# Minibinder design against a putative nickel-responsive regulator from Halobacteria

Target sequence: MGVVSISMPDELEERIDTFADEHGYTGRSEVVREAVRNLMGEFEDKRLEDRELMAVVTVLFDYETTTVEEKMMHLRHDHESIVASNFHSHVGDRYCMELFVLEGQLEDISAFVGKVRATKDTLSVDYSVLPVDDINMFT

Starting binder: DKSAIELAYAFIKSINDSLAREALIQLAYAFEKSGANPKKFPKIARFVIKQVKRLMRRIKRRKR

All complexes described here were modelled, and the binding outcomes drawn from them are predictions, not measurements.

## Step 1

The binder mutations L19F, K40Q and I59L were predicted to be deleterious, so the starting design remained the incumbent. Binder L19 in helix 2 and I59 in helix 3 had both rested against target V91, with I59 also reaching L60 and Y95, while K40 only grazed target V132. The variant could not be placed reliably, leaving the cause unresolved.

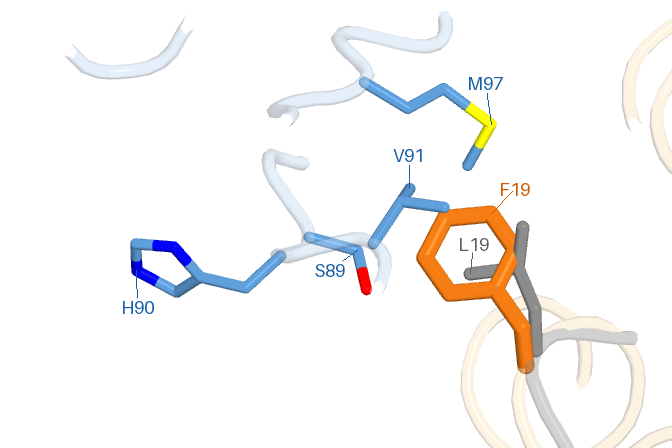
Binder L19F overlaid on the earlier pose near target S89, H90, V91 and M97, with the old side chain gray, the new one orange and target residues blue. Throughout, dashed lines are the polar contacts of just the one model drawn; the discussion ignores those that don't recur across predictions.

## Step 2

With A36Y and I59V, computed binding went up sharply, and this variant became the incumbent. In the binder's loop, A36 had made no lasting contact, whereas tyrosine packed against target M54 and V132 and hydrogen-bonded to E103. Binder V59 kept the isoleucine's partners. The pose shifted, bringing binder L19 from target V91 to F87. Tyrosine's ring and hydroxyl plausibly suited this partly hydrophobic, partly acidic patch, although neither mutation was tested alone.

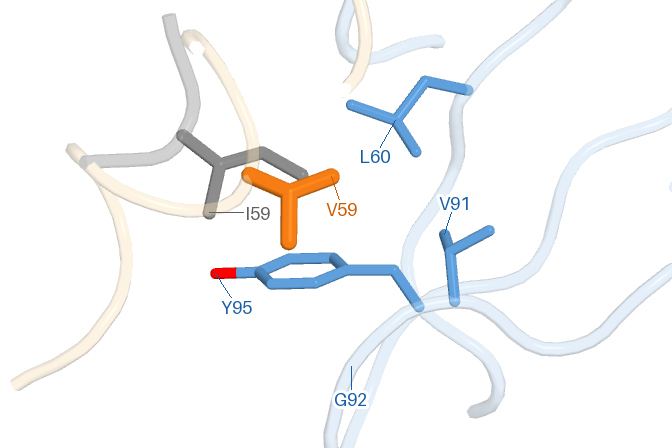
Binder I59V beside target L60, V91, G92 and Y95.

## Step 3

E22A with R62A underperformed the incumbent by a wide margin in silico, and no reliable pose emerged. Binder E22 had lain against target F87, and binder R62 had contacted target Y95 and L123, with a backbone hydrogen bond to Y95. Even charged side chains offer methylene groups for packing, and trimming both to alanine may have removed too much of that surface.

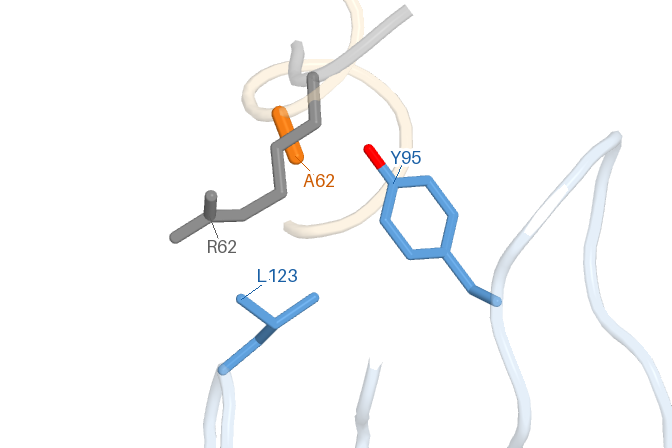
Binder R62A near target Y95 and L123.

## Step 4

Predicted affinity was higher with F47R and K63E, and both were carried forward. In helix 3, binder R47 lay against target L130 as the phenylalanine had, so that contact did not require a ring. Binder K63 had lacked a steady partner, but E63 packed against target G92, D93 and Y95 and hydrogen-bonded to the D93 backbone. These additions may have outweighed the like charge of D93 and the loss of binder R62's bond to target Y95.

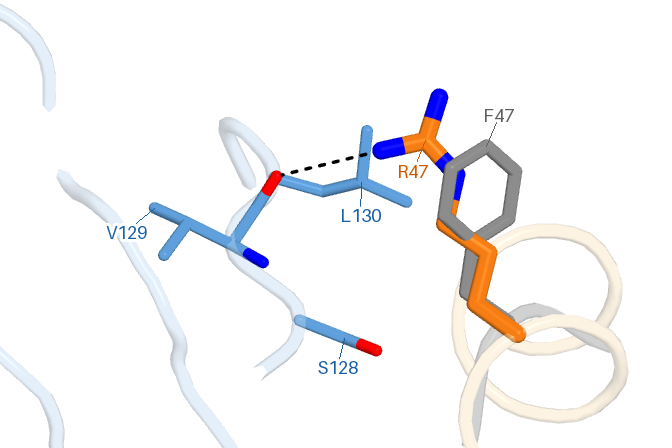
Binder F47R alongside target S128, V129 and L130.

## Step 5

The pair L27K and V48A was predicted to be strongly deleterious. Binder L27 had covered target M54, and binder V48 had covered target V56, both on the hydrophobic face of a strand. The variant had no dependable pose. Placing a charge against that face, shrinking a side chain that filled it, or both could account for the drop.

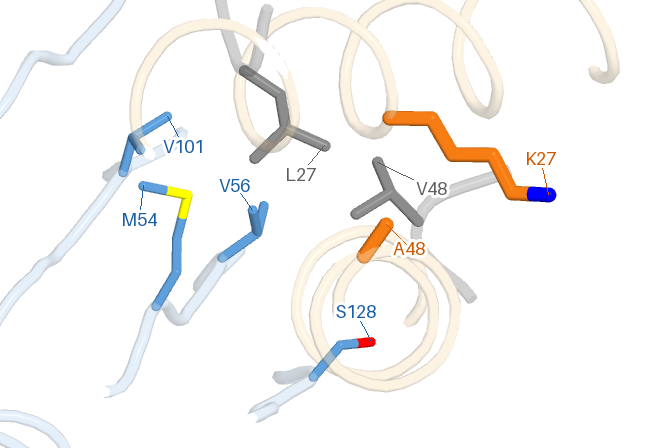
Binder L27K and V48A overlaid on the earlier pose, with target M54, V56, V101 and S128.

## Step 6

Computed binding fell steeply with I44V and Q51I. Binder I44 had packed against target M54 and L130, while binder Q51 had hydrogen-bonded to target T58, S128 and the nearby strand backbone. In the shifted pose, neither replacement held a steady contact. Valine has less reach and the isoleucine side chain cannot hydrogen-bond, so either change might have loosened helix 3.

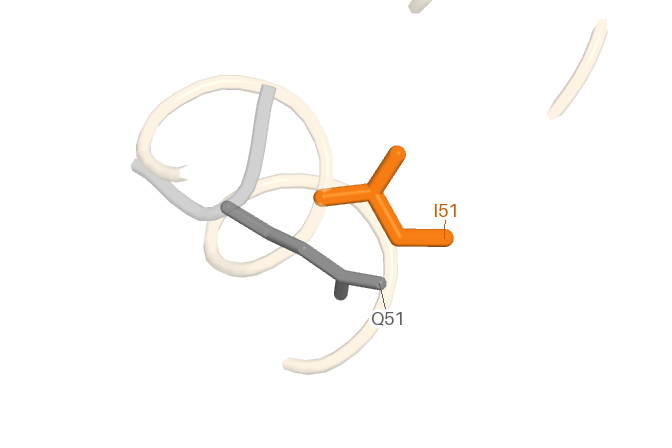
Binder Q51I, with the old binder superposed on the new pose.

## Step 7

Y36Q together with Q51S was predicted to be neutral, and the incumbent stayed. Binder Q36 kept the hydrogen bond to target E103 but lost the tyrosine's packing, and S51 only brushed target V56, T58 and D126. The pose moved, and new contacts, including binder L27 with target V101, may have compensated. The Q51 hydrogen bonds thus appeared dispensable here, so their loss alone may not explain step 6.

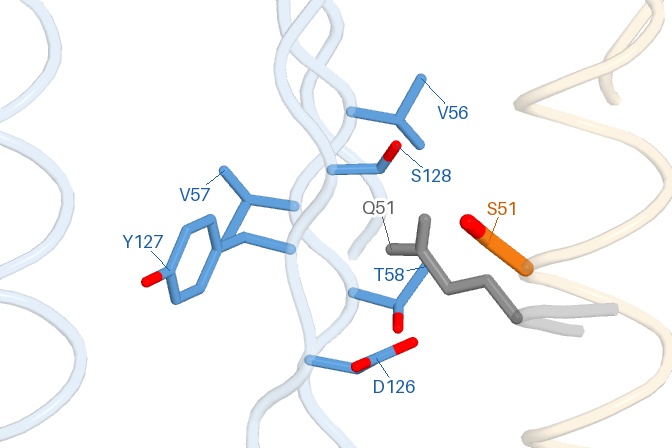
Binder S51 replacing Q51, among target V56, V57, T58, D126, Y127 and S128.

## Step 8

V48Y and L55M gave much lower predicted affinity. Binder Y48 retained target V56 and added L99 and a hydrogen bond to T58. Binder M55 kept target L60 but left M97 for T58 and the S124–D126 stretch. The pose shifted, and binder L27 and F31 lost target M54 and V132, respectively. The bulkier or longer side chains may have gained their local contacts by displacing helix 2.

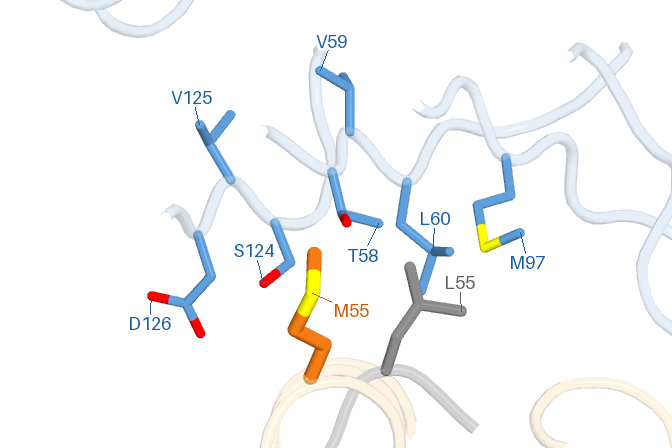
Binder L55M with target T58, V59, L60, M97 and S124–D126.

## Step 9

A variant carrying L27I, A30D and S34R outperformed the incumbent in silico and replaced it. Binder positions 27 and 30 had both touched target M54; now I27 packed against target V101 and D30 hydrogen-bonded to S85. Binder R34 exchanged serine's bond to target E103 for one to the V83 backbone and lay against A84. Helix 2 seemed to benefit from polar partners for the target's polar groups, though no single mutation could be credited.

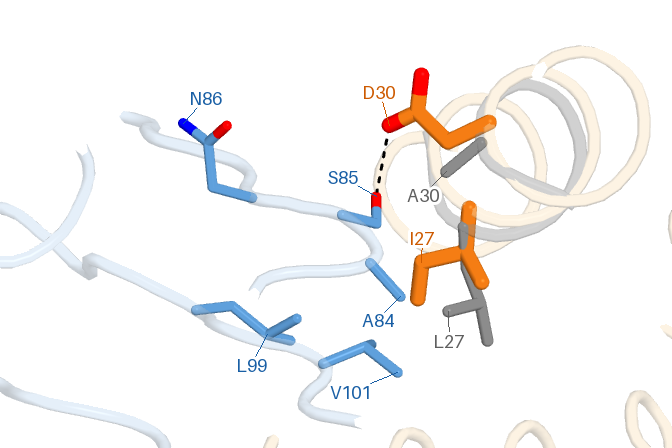
Binder A30D and L27I near target A84, S85, N86, L99 and V101, with the old binder superposed on the new pose.

## Step 10

V52I, R54I and R62N left computed binding about level and were not kept. Binder I52 added target L99 to the existing M97 contact, I54 gave up arginine's salt bridge to target D126, and N62 kept target Y95 but lost L123. Either the added packing offset the losses, or those contacts contributed little.

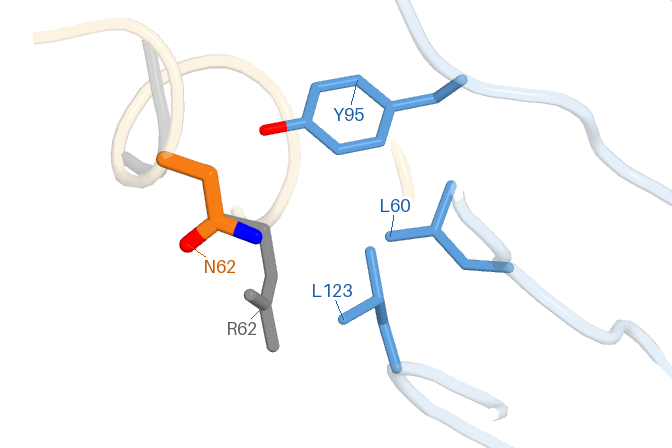
Binder R62N beside target L60, Y95 and L123.

## Step 11

The combination of D30E, N37D and R54W was predicted to be deleterious. Binder E30 lost aspartate's hydrogen bond to target S85 and, in a shifted pose, approached the acidic E103. Binder N37 had skimmed target I135 and N136, whereas D37 sat near another acid, D134. Binder W54 lost the salt bridge to target D126, but a similar loss had been tolerated in step 10, making charge repulsion a plausible contributor.

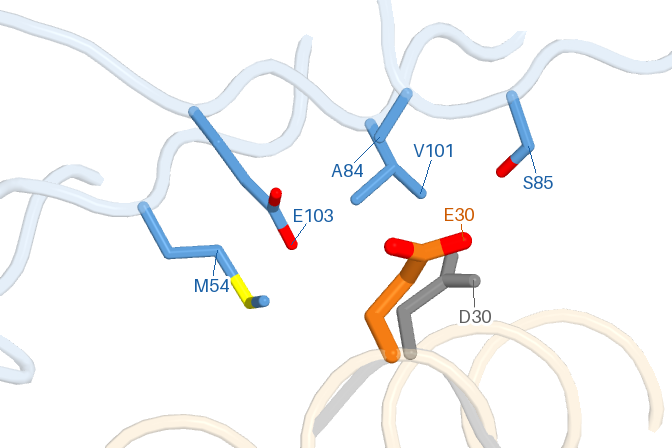
Binder D30E with target M54, A84, S85, V101 and E103, the old binder superposed on the new pose.

## Step 12

Computed binding went down with E22Y and N37W. Binder Y22 lay against target F87 just as glutamate had, and W37 found no lasting partner. Elsewhere, binder K40 lost target M54 and binder I44 lost target V56. The rings brought no new partners and may have disturbed the packing at the start of helix 3.

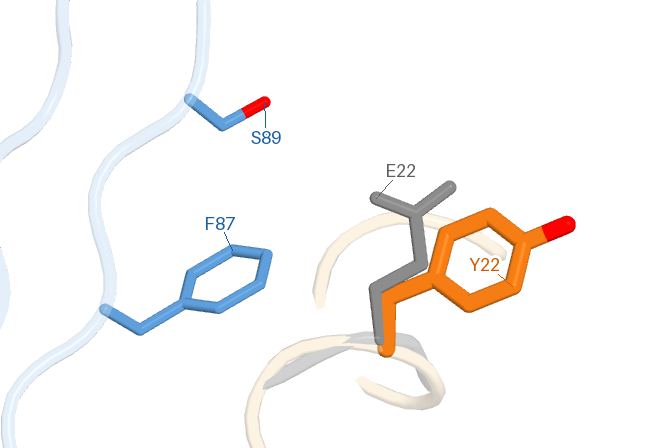
Binder E22Y near target F87 and S89.

## Step 13

A23Q with K39E underperformed in silico. Binder Q23 still touched target F87, while E39 lost lysine's faint contact with target I135. Binder L19 lost target V91, and binder Q51 lost its hydrogen bond to target T58. A larger polar residue may have fitted poorly against F87, though the charge reversal could also have mattered.

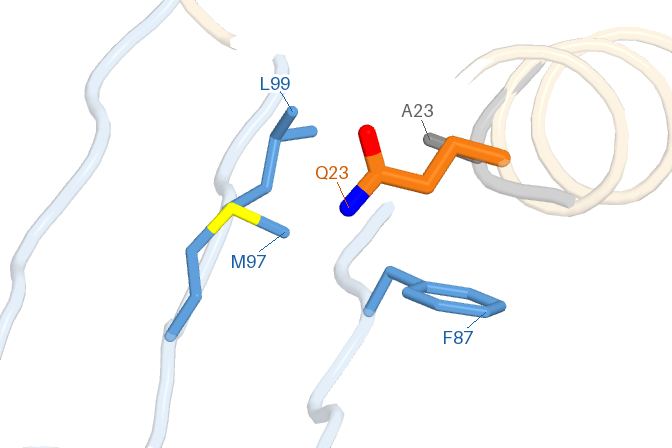
Binder A23Q facing target F87, M97 and L99.

## Step 14

Predicted affinity was essentially unchanged by K40R and R62L, so the incumbent stood. Binder R40 preserved lysine's salt bridge to target E52 and its packing with M54 and V132, losing I135. Binder L62 met target Y95 and L123 as arginine had, suggesting that this position supplied packing more than charge.

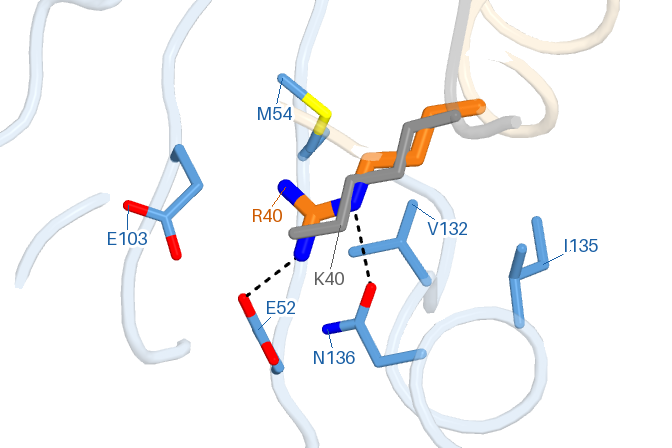
Binder K40R among target E52, M54, E103, V132, I135 and N136.

## Step 15

L55I, R58K and R62K were predicted to be neutral and were not adopted. Binder I55 held target L60 and M97 and added T58. Binder K58 stayed against target S124, and K62 against target Y95 and L123. These conservative exchanges in helix 3 preserved both chemistry and partners, consistent with the flat result.

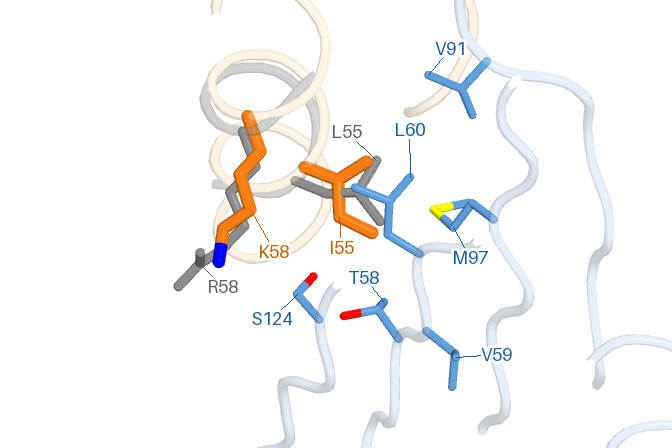
Binder L55I and R58K with target T58, V59, L60, V91, M97 and S124.

## Step 16

With A23L, D30Y and K40R, predicted affinity was far lower. Binder L23 reached past target F87 to L99, and Y30 traded the bond to target S85 for one to E103 and packing with M54, A84 and V101. Binder R40 switched its salt bridge from target E52 to D133 and neared target R51. Binder L19 and I27 lost target V91 and V101, respectively. Since K40R had been tolerated in step 14, added bulk on helix 2 was the likelier cause.

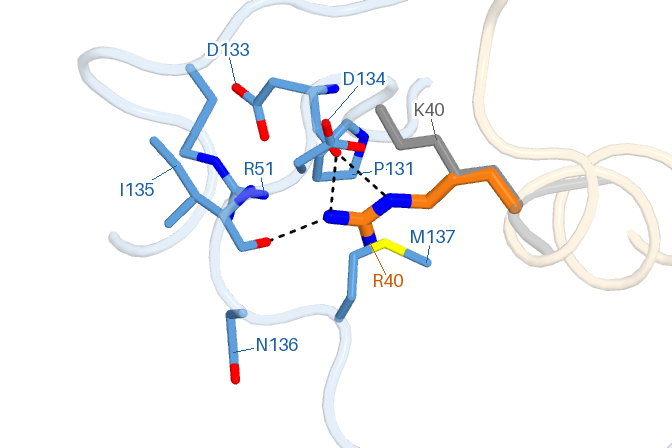
Binder K40R near target R51, P131 and D133–M137, with the old binder superposed on the new pose.

## Step 17

A23I and I27H underperformed severely in silico. Binder I23 added target M97 and L99 to the F87 contact, and H27 touched target S85 as well as V101. Meanwhile binder L19, R47 and V48 lost target V91, V56 and L99, respectively. Crowding at binder position 23 could again have unseated other contacts, and a polar histidine may have suited target V101 poorly.

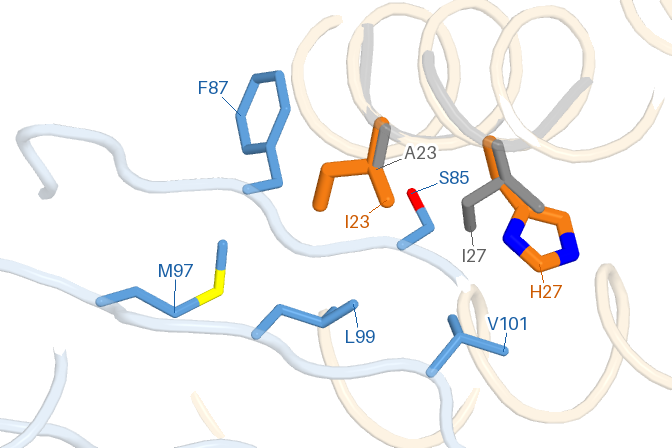
Binder A23I and I27H with target S85, F87, M97, L99 and V101, the old binder superposed on the new pose.

## The resulting design

The step 9 variant was best overall, with a confidently modelled interface and far higher predicted affinity than the start. It carried L27I, A30D, S34R, A36Y, F47R, I59V and K63E.

Final binder: DKSAIELAYAFIKSINDSLAREALIQIAYDFEKRGYNPKKFPKIARRVIKQVKRLMRRVKRRER

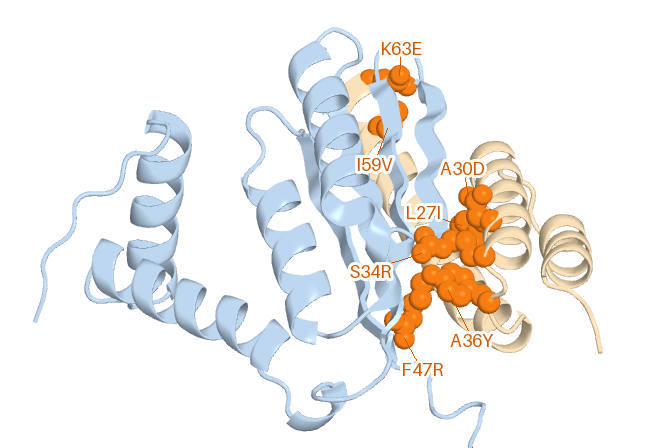
The final complex, with the target pale blue, the binder pale orange and side chains that differ from the start as orange spheres.

## What the target wants

The predictions favored two helices covering the target's hydrophobic strands with moderately sized nonpolar side chains. Binder L19 and A23 met target F87, I27 met V101, and F31 met M54. On helix 3, binder I44 and V48 covered target V56, V52 and L55 met M97, and V59 met L60 and Y95.

Around that core, the favored design placed binder D30 at target S85, R34 at the V83 backbone, Y36 against A84 and E103, a basic residue at position 40 beside E52, and E63 at the D93 backbone. Binder Q51 hydrogen-bonded to target T58 and S128, although serine was tolerated in one combination. Binder position 62 accepted arginine, lysine, leucine or asparagine, and the salt bridge from binder R54 appeared optional.

The predictions disfavored variants that enlarged binder A23, put lysine or histidine at 27, went beyond aspartate's size at 30, placed alanine or tyrosine at 48, or brought acids near target E103 and D134. Other poorly scoring variants shortened binder I44 or cut both E22 and R62 to alanine. Because mutations always came in groups, each preference remains an inference, but the models repeatedly favored preserving the fit of both helices over adding contacts through bulk.